Seeking a nanobody for a RelE/ParE family toxin

The target is a RelE/ParE family toxin from a type II toxin-antitoxin system in Streptomycetaceae. The site considered here runs along one face of a helix and extends onto nearby strands and loops, including the start of the chain.

Target sequence: MSRYRITYAPPADATLAKMTGAEIFRAAVAATIGTDPYGHGSTPVRGDRDRREATVHQAFLRYVISPSVLTVTVVRLITID

Starting nanobody (VHH) sequence: QLQLVESGGGLVQAGGSLRLSCTASGRTILMGWFRQGPGKEREFVALIVVPTGSTYYADSVKGRFTISRDNAKNTLYLQMNSLKSEDTAVYYCAALTPANIKHFNGFYWGKGTRVTVSS

Folding the sequences together gives this model.
């Protein structure tokens, strides 16, 4: 089972820093996107399979997969509540 | 339907140690512990990502509590050391399954086990 490192780039890092329950959210993203970044109901952006969007714990994420270095970079994070 | 059964709660003196256990009836992807002290809201304590073993802790317990899991027994543990009166609470086992990933309501909860830390 592949494990991807999750990083949060601006502006997603600022959104995460202000989030109530940020550690729970980080753990949920690691358990889902971090174990299968192409799955979990994610969809590609403009046909680029390594740029994806998904919803995790009532937040919308846009992220970029760098498979050669097993890294996911979250580039947008929006709470949906 | 996932069932979570906690054990190991009790009365312990400040500075002491206690180990909580939680057995899950099915497959999980995220497991952890929350607690609710007298007159307080339920709060996060620790989480473990089941496939990878990665751990997350609340600041108030870092260095004192250790979360771990025995995959063969499908059992989650919380080792609590250097206990303080502030750790007094009902401790709840929590889990997400693969099917719950899209829903915030997806956490399954145990019934809780009471921990009392006396001075």
């Amino acid at each position: 089972m592949s494990r991807y490192r999750i990083t949060y780039a601006p502006p997603a890092d600022a959104t995460l820093a202000k989030m109530t329950g940020a550690e729970i959210f980080r753990a949920a993203v690691a358990a889902t996107i971090g174990t299968d970044p192409y799955g979990h109901g994610s969809t590609p952006v403009r046909g680029d399979r390594d740029r994806r969007e998904a919803t995790v714990h009532q937040a919308f994420l846009r992220y970029v997969i760098s498979p050669s270095v097993l890294t996911v970079t979250v580039v947008r994070l929006i709470t949906i509540d | 339907q996932l069932q979570l059964v906690e054990s190991g709660g009790g009365l312990v003196q400040a500075g002491g140690s206690l180990r909580l256990s939680c057995t899950a009836s099915g497959r999980t992807i995220l497991m952890g512990w929350f607690r609710q002290g007298p007159g307080k809201e339920r709060e996060f304590v620790a989480l473990i990502v089941v496939p990878t073993g990665s751990t997350y802790y609340a600041d108030s317990v870092k260095g004192r509590f250790t979360i771990s899991r025995d995959n063969a027994k499908n059992t989650l543990y919380l080792q609590m050391n250097s206990l303080k009166s502030e750790d007094t609470a009902v401790y709840y086992c929590a889990a997400l399954t693969p099917a719950n990933i899209k829903h915030f309501n997806g956490f399954y909860w145990g019934k809780g086990t009471r921990v009392t830390v006396s001075s």

All structures and binding effects below are computed predictions that only experiments could confirm. Residues are numbered sequentially along each chain, without an antibody numbering scheme. Every change is in the nanobody, and each variant is built on and compared with the running best, initially the starting design.

What happens with Leu30→Arg + Ile101→Leu? The nanobody's Leu30 lies against Ala27, Ala28 and Ala31 on the target helix, while Ile101 meets target Thr32.

Result: The predicted effect is negative, and the starting design stays. The variant cannot be placed reliably on the target. A long, charged arginine probably suits the alanine patch poorly, though the reshaped side chain at 101 may also contribute.

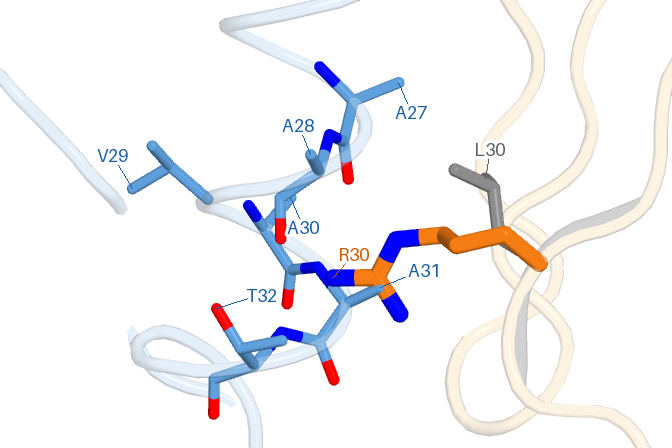
Leu30→Arg is overlaid on the earlier pose near target Ala27, Ala28 and Ala31, with the old side chain gray, the new one orange and target residues blue. Dashes in these pictures mark polar contacts in a single prediction; the text goes by what most predictions agree on, which may be fewer bonds.

How does Pro51→Val fare? The proline touches target Met1 and Thr35.

Result: The predicted effect is strongly positive, making this the running best. Valine keeps only the Thr35 contact, so the contacts alone do not explain the gain. Removing proline's backbone constraint may let the nanobody loop settle more comfortably.

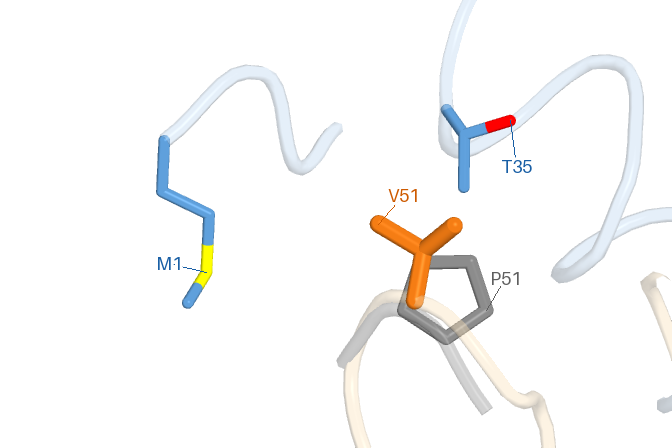
Pro51→Val is shown beside target Met1 and Thr35.

What about Phe104→Asp? In the running best, the phenylalanine rests against target Gln58 and Ile80.

Result: This has a large negative predicted effect and is dropped. No dependable binding arrangement emerges. One plausible reason is the cost of partly shielding a charged group from water at this spot.

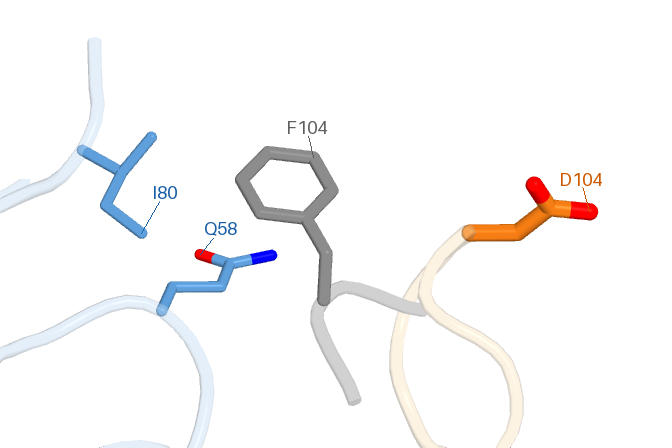
Phe104→Asp is overlaid on the earlier pose beside target Gln58 and Ile80.

And what does Phe104→Pro do? It replaces the same ring, which contacts target Gln58 and Ile80.

Result: The predicted effect is neutral, so phenylalanine stays. Proline only grazes target His57 and Gln58, while nanobody Lys102 gains a contact with target Thr55. A large aromatic ring seems dispensable here, suggesting that aspartate's trouble comes from its own chemistry.

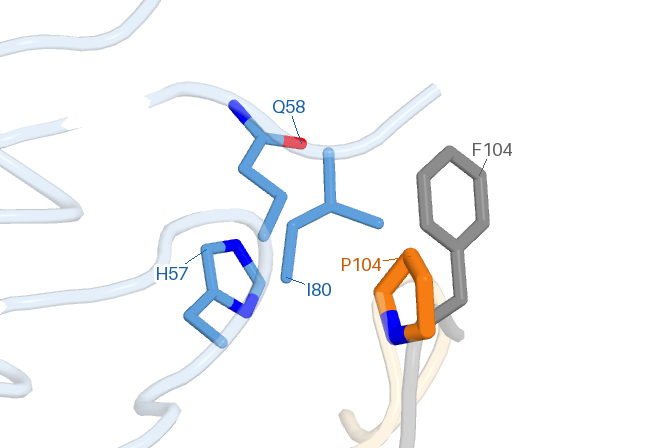
Phe104→Pro appears with target His57, Gln58 and Ile80.

What follows from Ser54→Gly + Tyr56→Ala? The serine hydrogen-bonds to target Arg3, and the tyrosine lies across target Arg26 and Ala27.

Result: The predicted effect is strongly negative, and neither change is kept. The model finds no convincing complex. The pair removes both a hydrogen-bonding group and a broad contact surface, and either loss could be responsible.

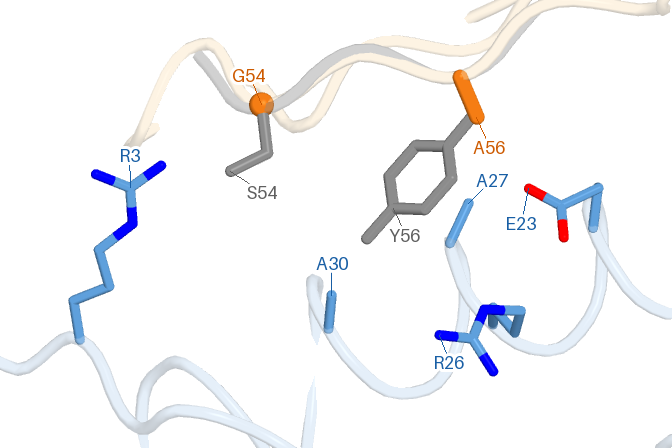
Ser54→Gly + Tyr56→Ala is overlaid on the earlier pose near target Arg3, Arg26 and Ala27.

How does Ser54→Tyr compare? This time only the serine that bonds to target Arg3 changes.

Result: A large negative effect is predicted, leaving the running best as it is. The nanobody's placement becomes uncertain. Tyrosine also has a hydroxyl, but carries it at the end of a bulky ring that probably cannot reproduce serine's close approach.

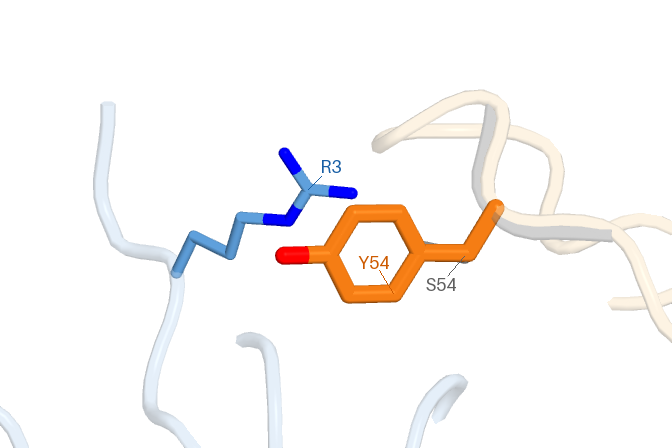
Ser54→Tyr is overlaid on the earlier pose next to target Arg3.

What does Ile101→Phe do? The isoleucine touches target Thr32 and Val56, and its backbone hydrogen-bonds to the backbone of target His57.

Result: The predicted effect is positive, and Phe101 joins Val51 in the running best. The ring keeps those interactions and also reaches target His40. Next door, nanobody Lys102 gains a contact with target Thr55 and a hydrogen bond between its backbone and that of target Gln58. Phenylalanine appears to fill the space between helix and strand more completely.

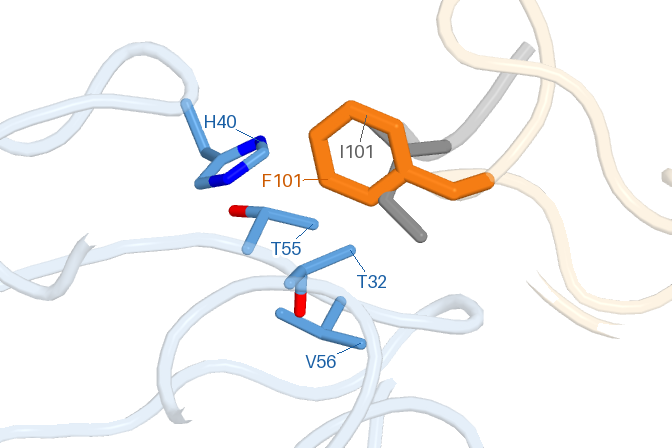
Ile101→Phe is shown among target Thr32, His40, Thr55 and Val56.

Where does Leu30→Pro + Tyr56→Thr lead? Both original residues sit on the target helix, the leucine over Ala27, Ala28 and Ala31 and the tyrosine over Arg26 and Ala27.

Result: The pair is set aside, with a strongly negative predicted effect and no trustworthy bound structure. Shorter side chains would likely cover less of the helix, and proline may also distort the backbone. Their separate costs are unknown.

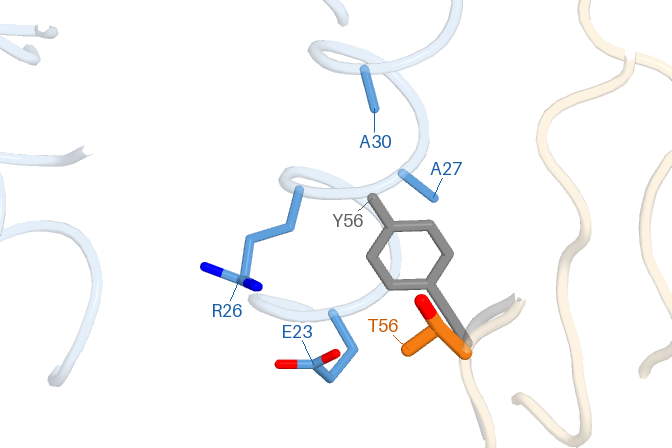
Tyr56→Thr is overlaid on the earlier pose near target Glu23, Arg26, Ala27 and Ala30.

What happens with Leu47→Trp + Phe104→Asp? The leucine contacts target Ile24 and Ala27, while the phenylalanine now lies against target His57 and Gln58.

Result: The predicted effect is strongly negative, and the running best stands. No reliable complex is modelled. Asp104 already fares badly alone, so this variant says little about the tryptophan.

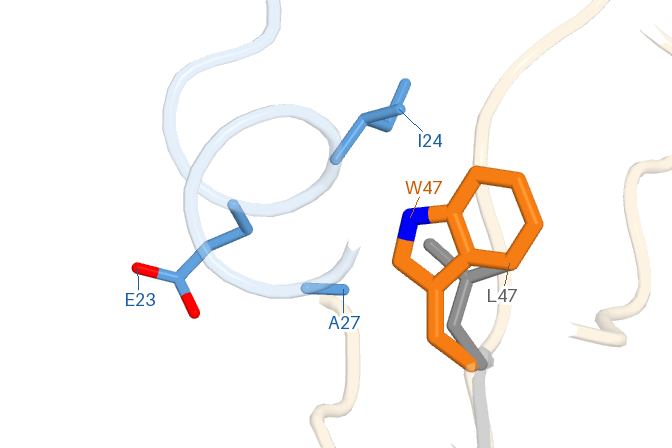
Leu47→Trp is overlaid on the earlier pose beside target Glu23, Ile24 and Ala27.

What about Leu47→Tyr by itself? It replaces the same leucine over target Ile24 and Ala27.

Result: Here too the predicted effect is large and negative, so leucine stays. The model cannot settle on a placement. This part of the interface probably fits too closely for a longer, rigid ring with a polar tip.

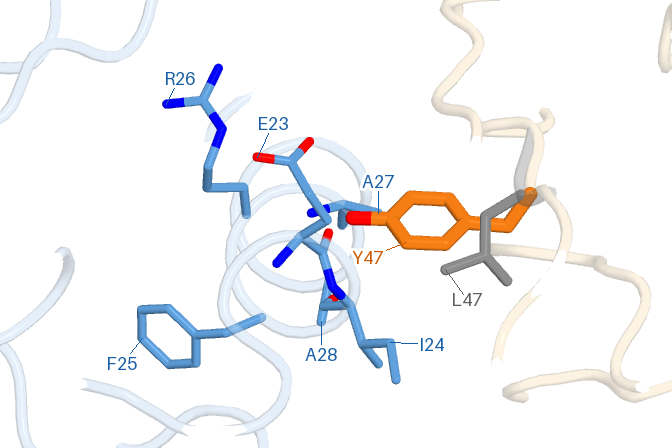
Leu47→Tyr is overlaid on the earlier pose along target Glu23 through Ala28.

How does Val51→Gln + Ser54→Glu fare? The valine touches target Thr35, and the serine hydrogen-bonds to target Arg3.

Result: A positive effect is predicted, and both changes enter the running best. Glutamine contacts target Met1 as well as Thr35, while glutamate lies against Arg3 and forms a salt bridge with it. Pairing opposite charges is an appealing explanation, but glutamine's longer reach could matter too.

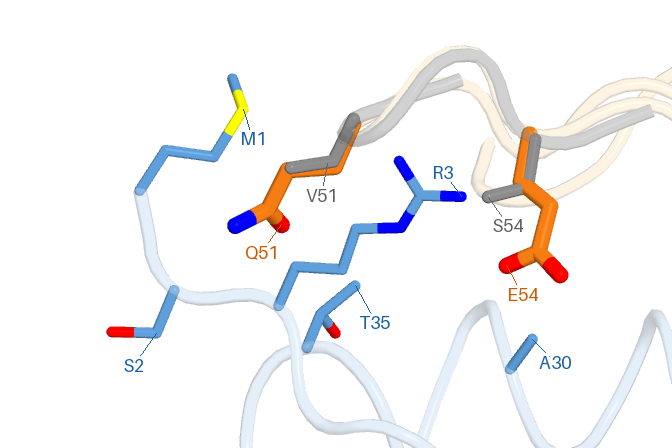
Val51→Gln + Ser54→Glu is shown with target Met1, Arg3 and Thr35.

What does His103→Asn do? The histidine makes only glancing contact with target Gln58.

Result: Predicted binding is essentially unchanged, and histidine is retained. Asparagine brushes target His57, and nanobody Lys102 loses its backbone hydrogen bond to target Gln58. Neither that bond nor the histidine ring seems to carry much weight.

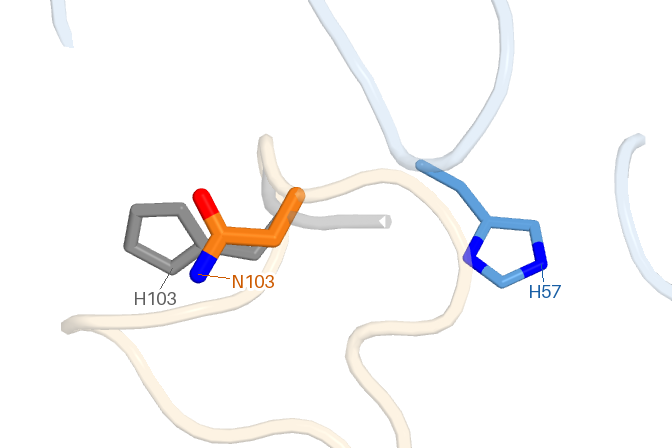
His103→Asn appears beside target His57.

What comes of Glu54→Asp + Phe104→Pro? The glutamate rests against target Arg3 in a salt bridge, and the phenylalanine contacts target Gln58.

Result: The predicted effect is positive, and this becomes the running best. Aspartate keeps the salt bridge. Proline contacts Gln58 and hydrogen-bonds through its backbone to target His57, while the backbone bond between nanobody Lys102 and target Gln58 disappears. A shorter acid and a stiffer loop may each give up less freedom on binding. Proline's earlier neutral showing comes from a different background, so the credit cannot be divided.

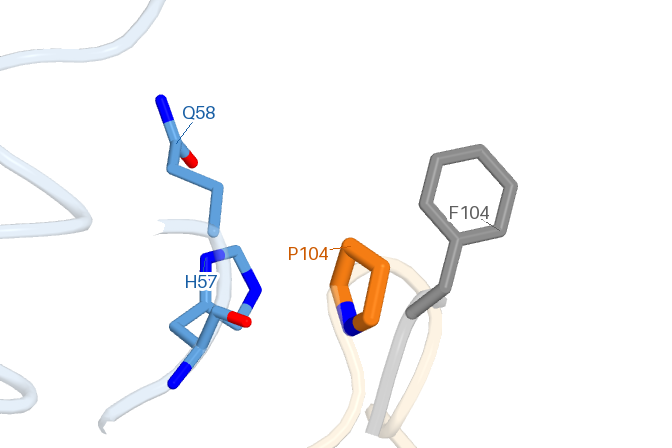
Phe104→Pro is shown with target His57 and Gln58.

How does Phe101→Trp compare? The phenylalanine sits among target Thr32, His40 and Val56, with a backbone hydrogen bond to target His57.

Result: The predicted effect is strongly negative, so phenylalanine remains. Tryptophan touches the same side chains, but the backbone bond is gone, as is the contact between nanobody Lys102 and target Thr55. The larger ring probably pushes the loop out of position.

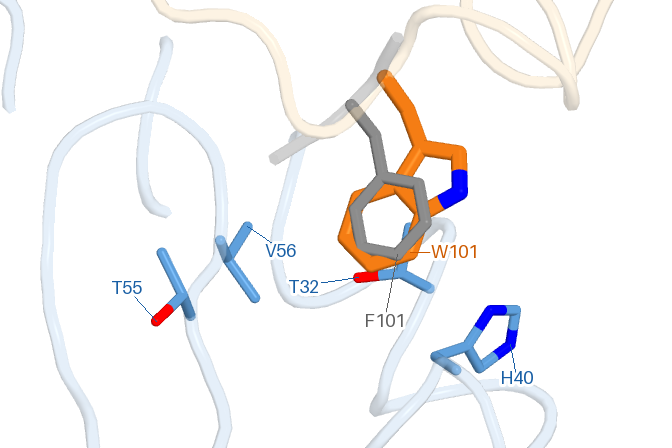
Phe101→Trp is shown among target Thr32, His40, Thr55 and Val56.

And what about Phe101→Ile? This puts the starting residue in place of the ring that touches target Thr32, His40 and Val56.

Result: The reversal has a negative predicted effect and is not kept. Isoleucine holds on to Thr32, Val56 and the backbone bond with target His57, but misses His40. Nanobody Pro104 also loses its hydrogen bond to His57. Isoleucine seems too small to fill this space as well as phenylalanine does.

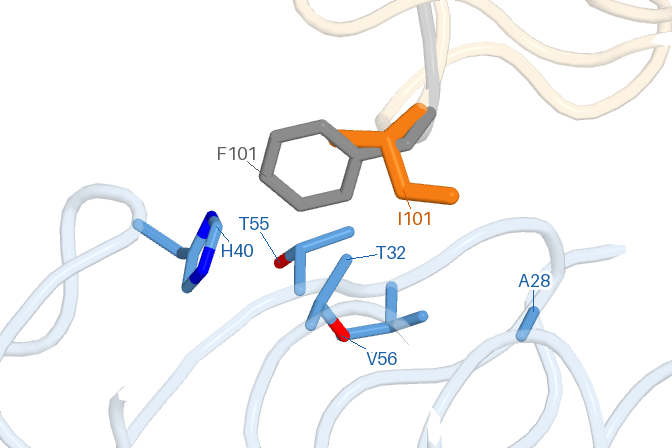
Phe101→Ile appears with target Ala28, Thr32, His40, Thr55 and Val56.

What follows from Asp54→Trp + Pro104→Ile? The aspartate pairs with target Arg3, while the proline contacts target Gln58 and bonds through its backbone to target His57.

Result: A strongly negative effect is predicted, and both changes are discarded. The bound arrangement is too uncertain to read. Tryptophan cannot form the salt bridge and may be too bulky, though isoleucine could also disturb its own loop.

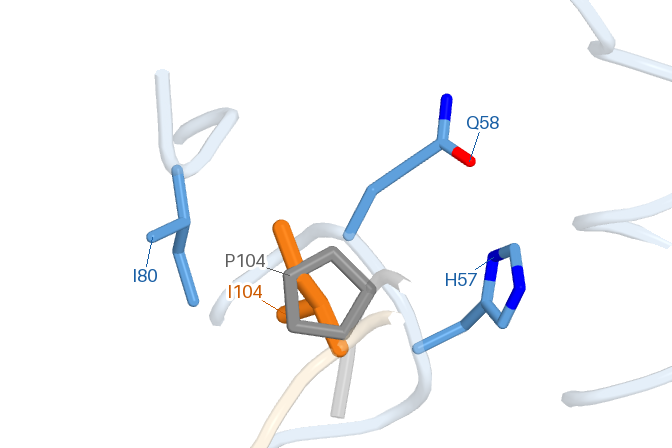
Pro104→Ile is overlaid on the earlier pose near target His57, Gln58 and Ile80.

What happens with Thr52→Ser + Asp54→Pro? Both original residues engage target Arg3, the threonine by resting against it and the aspartate through a salt bridge.

Result: The predicted effect is large and negative, and the running best is unchanged. The nanobody is modelled in a different position, with serine hydrogen-bonding to target Ser68 and proline making no consistent contact. Losing the hold on Arg3, perhaps along with a reshaped loop, may undo the original fit.

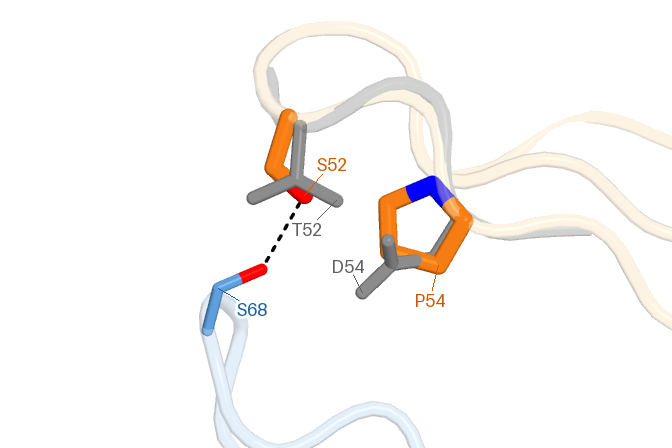
Thr52→Ser + Asp54→Pro is shown with target Ser68, the earlier nanobody overlaid on the new pose.

The best design overall comes from the Glu54→Asp + Phe104→Pro variant. Relative to the start it carries Pro51→Gln + Ser54→Asp + Ile101→Phe + Phe104→Pro. Their combined predicted effect is strongly positive, and the interface is modelled with confidence.

Final nanobody sequence: QLQLVESGGGLVQAGGSLRLSCTASGRTILMGWFRQGPGKEREFVALIVVQTGDTYYADSVKGRFTISRDNAKNTLYLQMNSLKSEDTAVYYCAALTPANFKHPNGFYWGKGTRVTVSS

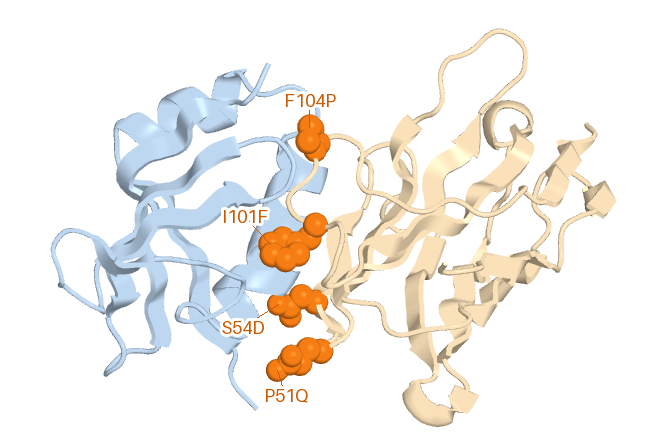
The whole final complex shows the target in pale blue and the nanobody in pale orange, with side chains that differ from the start as orange spheres.

The predictions favor a binder that covers the target helix with closely fitting, largely nonpolar side chains. Nanobody Leu30, Val49 and Tyr56 lie over its alanine-rich face, while Phe34, Phe44, Leu47 and Phe107 surround target Ile24. Of these, only position 47 is varied alone, and there leucine is much preferred to tyrosine. Paired changes that replace Leu30 or shrink Tyr56 also fare poorly.

Around the helix, the predictions favor a short acid at nanobody position 54 facing target Arg3, with Thr52 alongside, and valine or glutamine rather than proline at 51. Nanobody position 101 does best with phenylalanine, which reaches target His40 while preserving the backbone bond to target His57. Nanobody position 103 tolerates histidine or asparagine, and 104 accepts proline or phenylalanine. The clearest things to avoid are tyrosine at 47 or 54, tryptophan at 101 and aspartate at 104.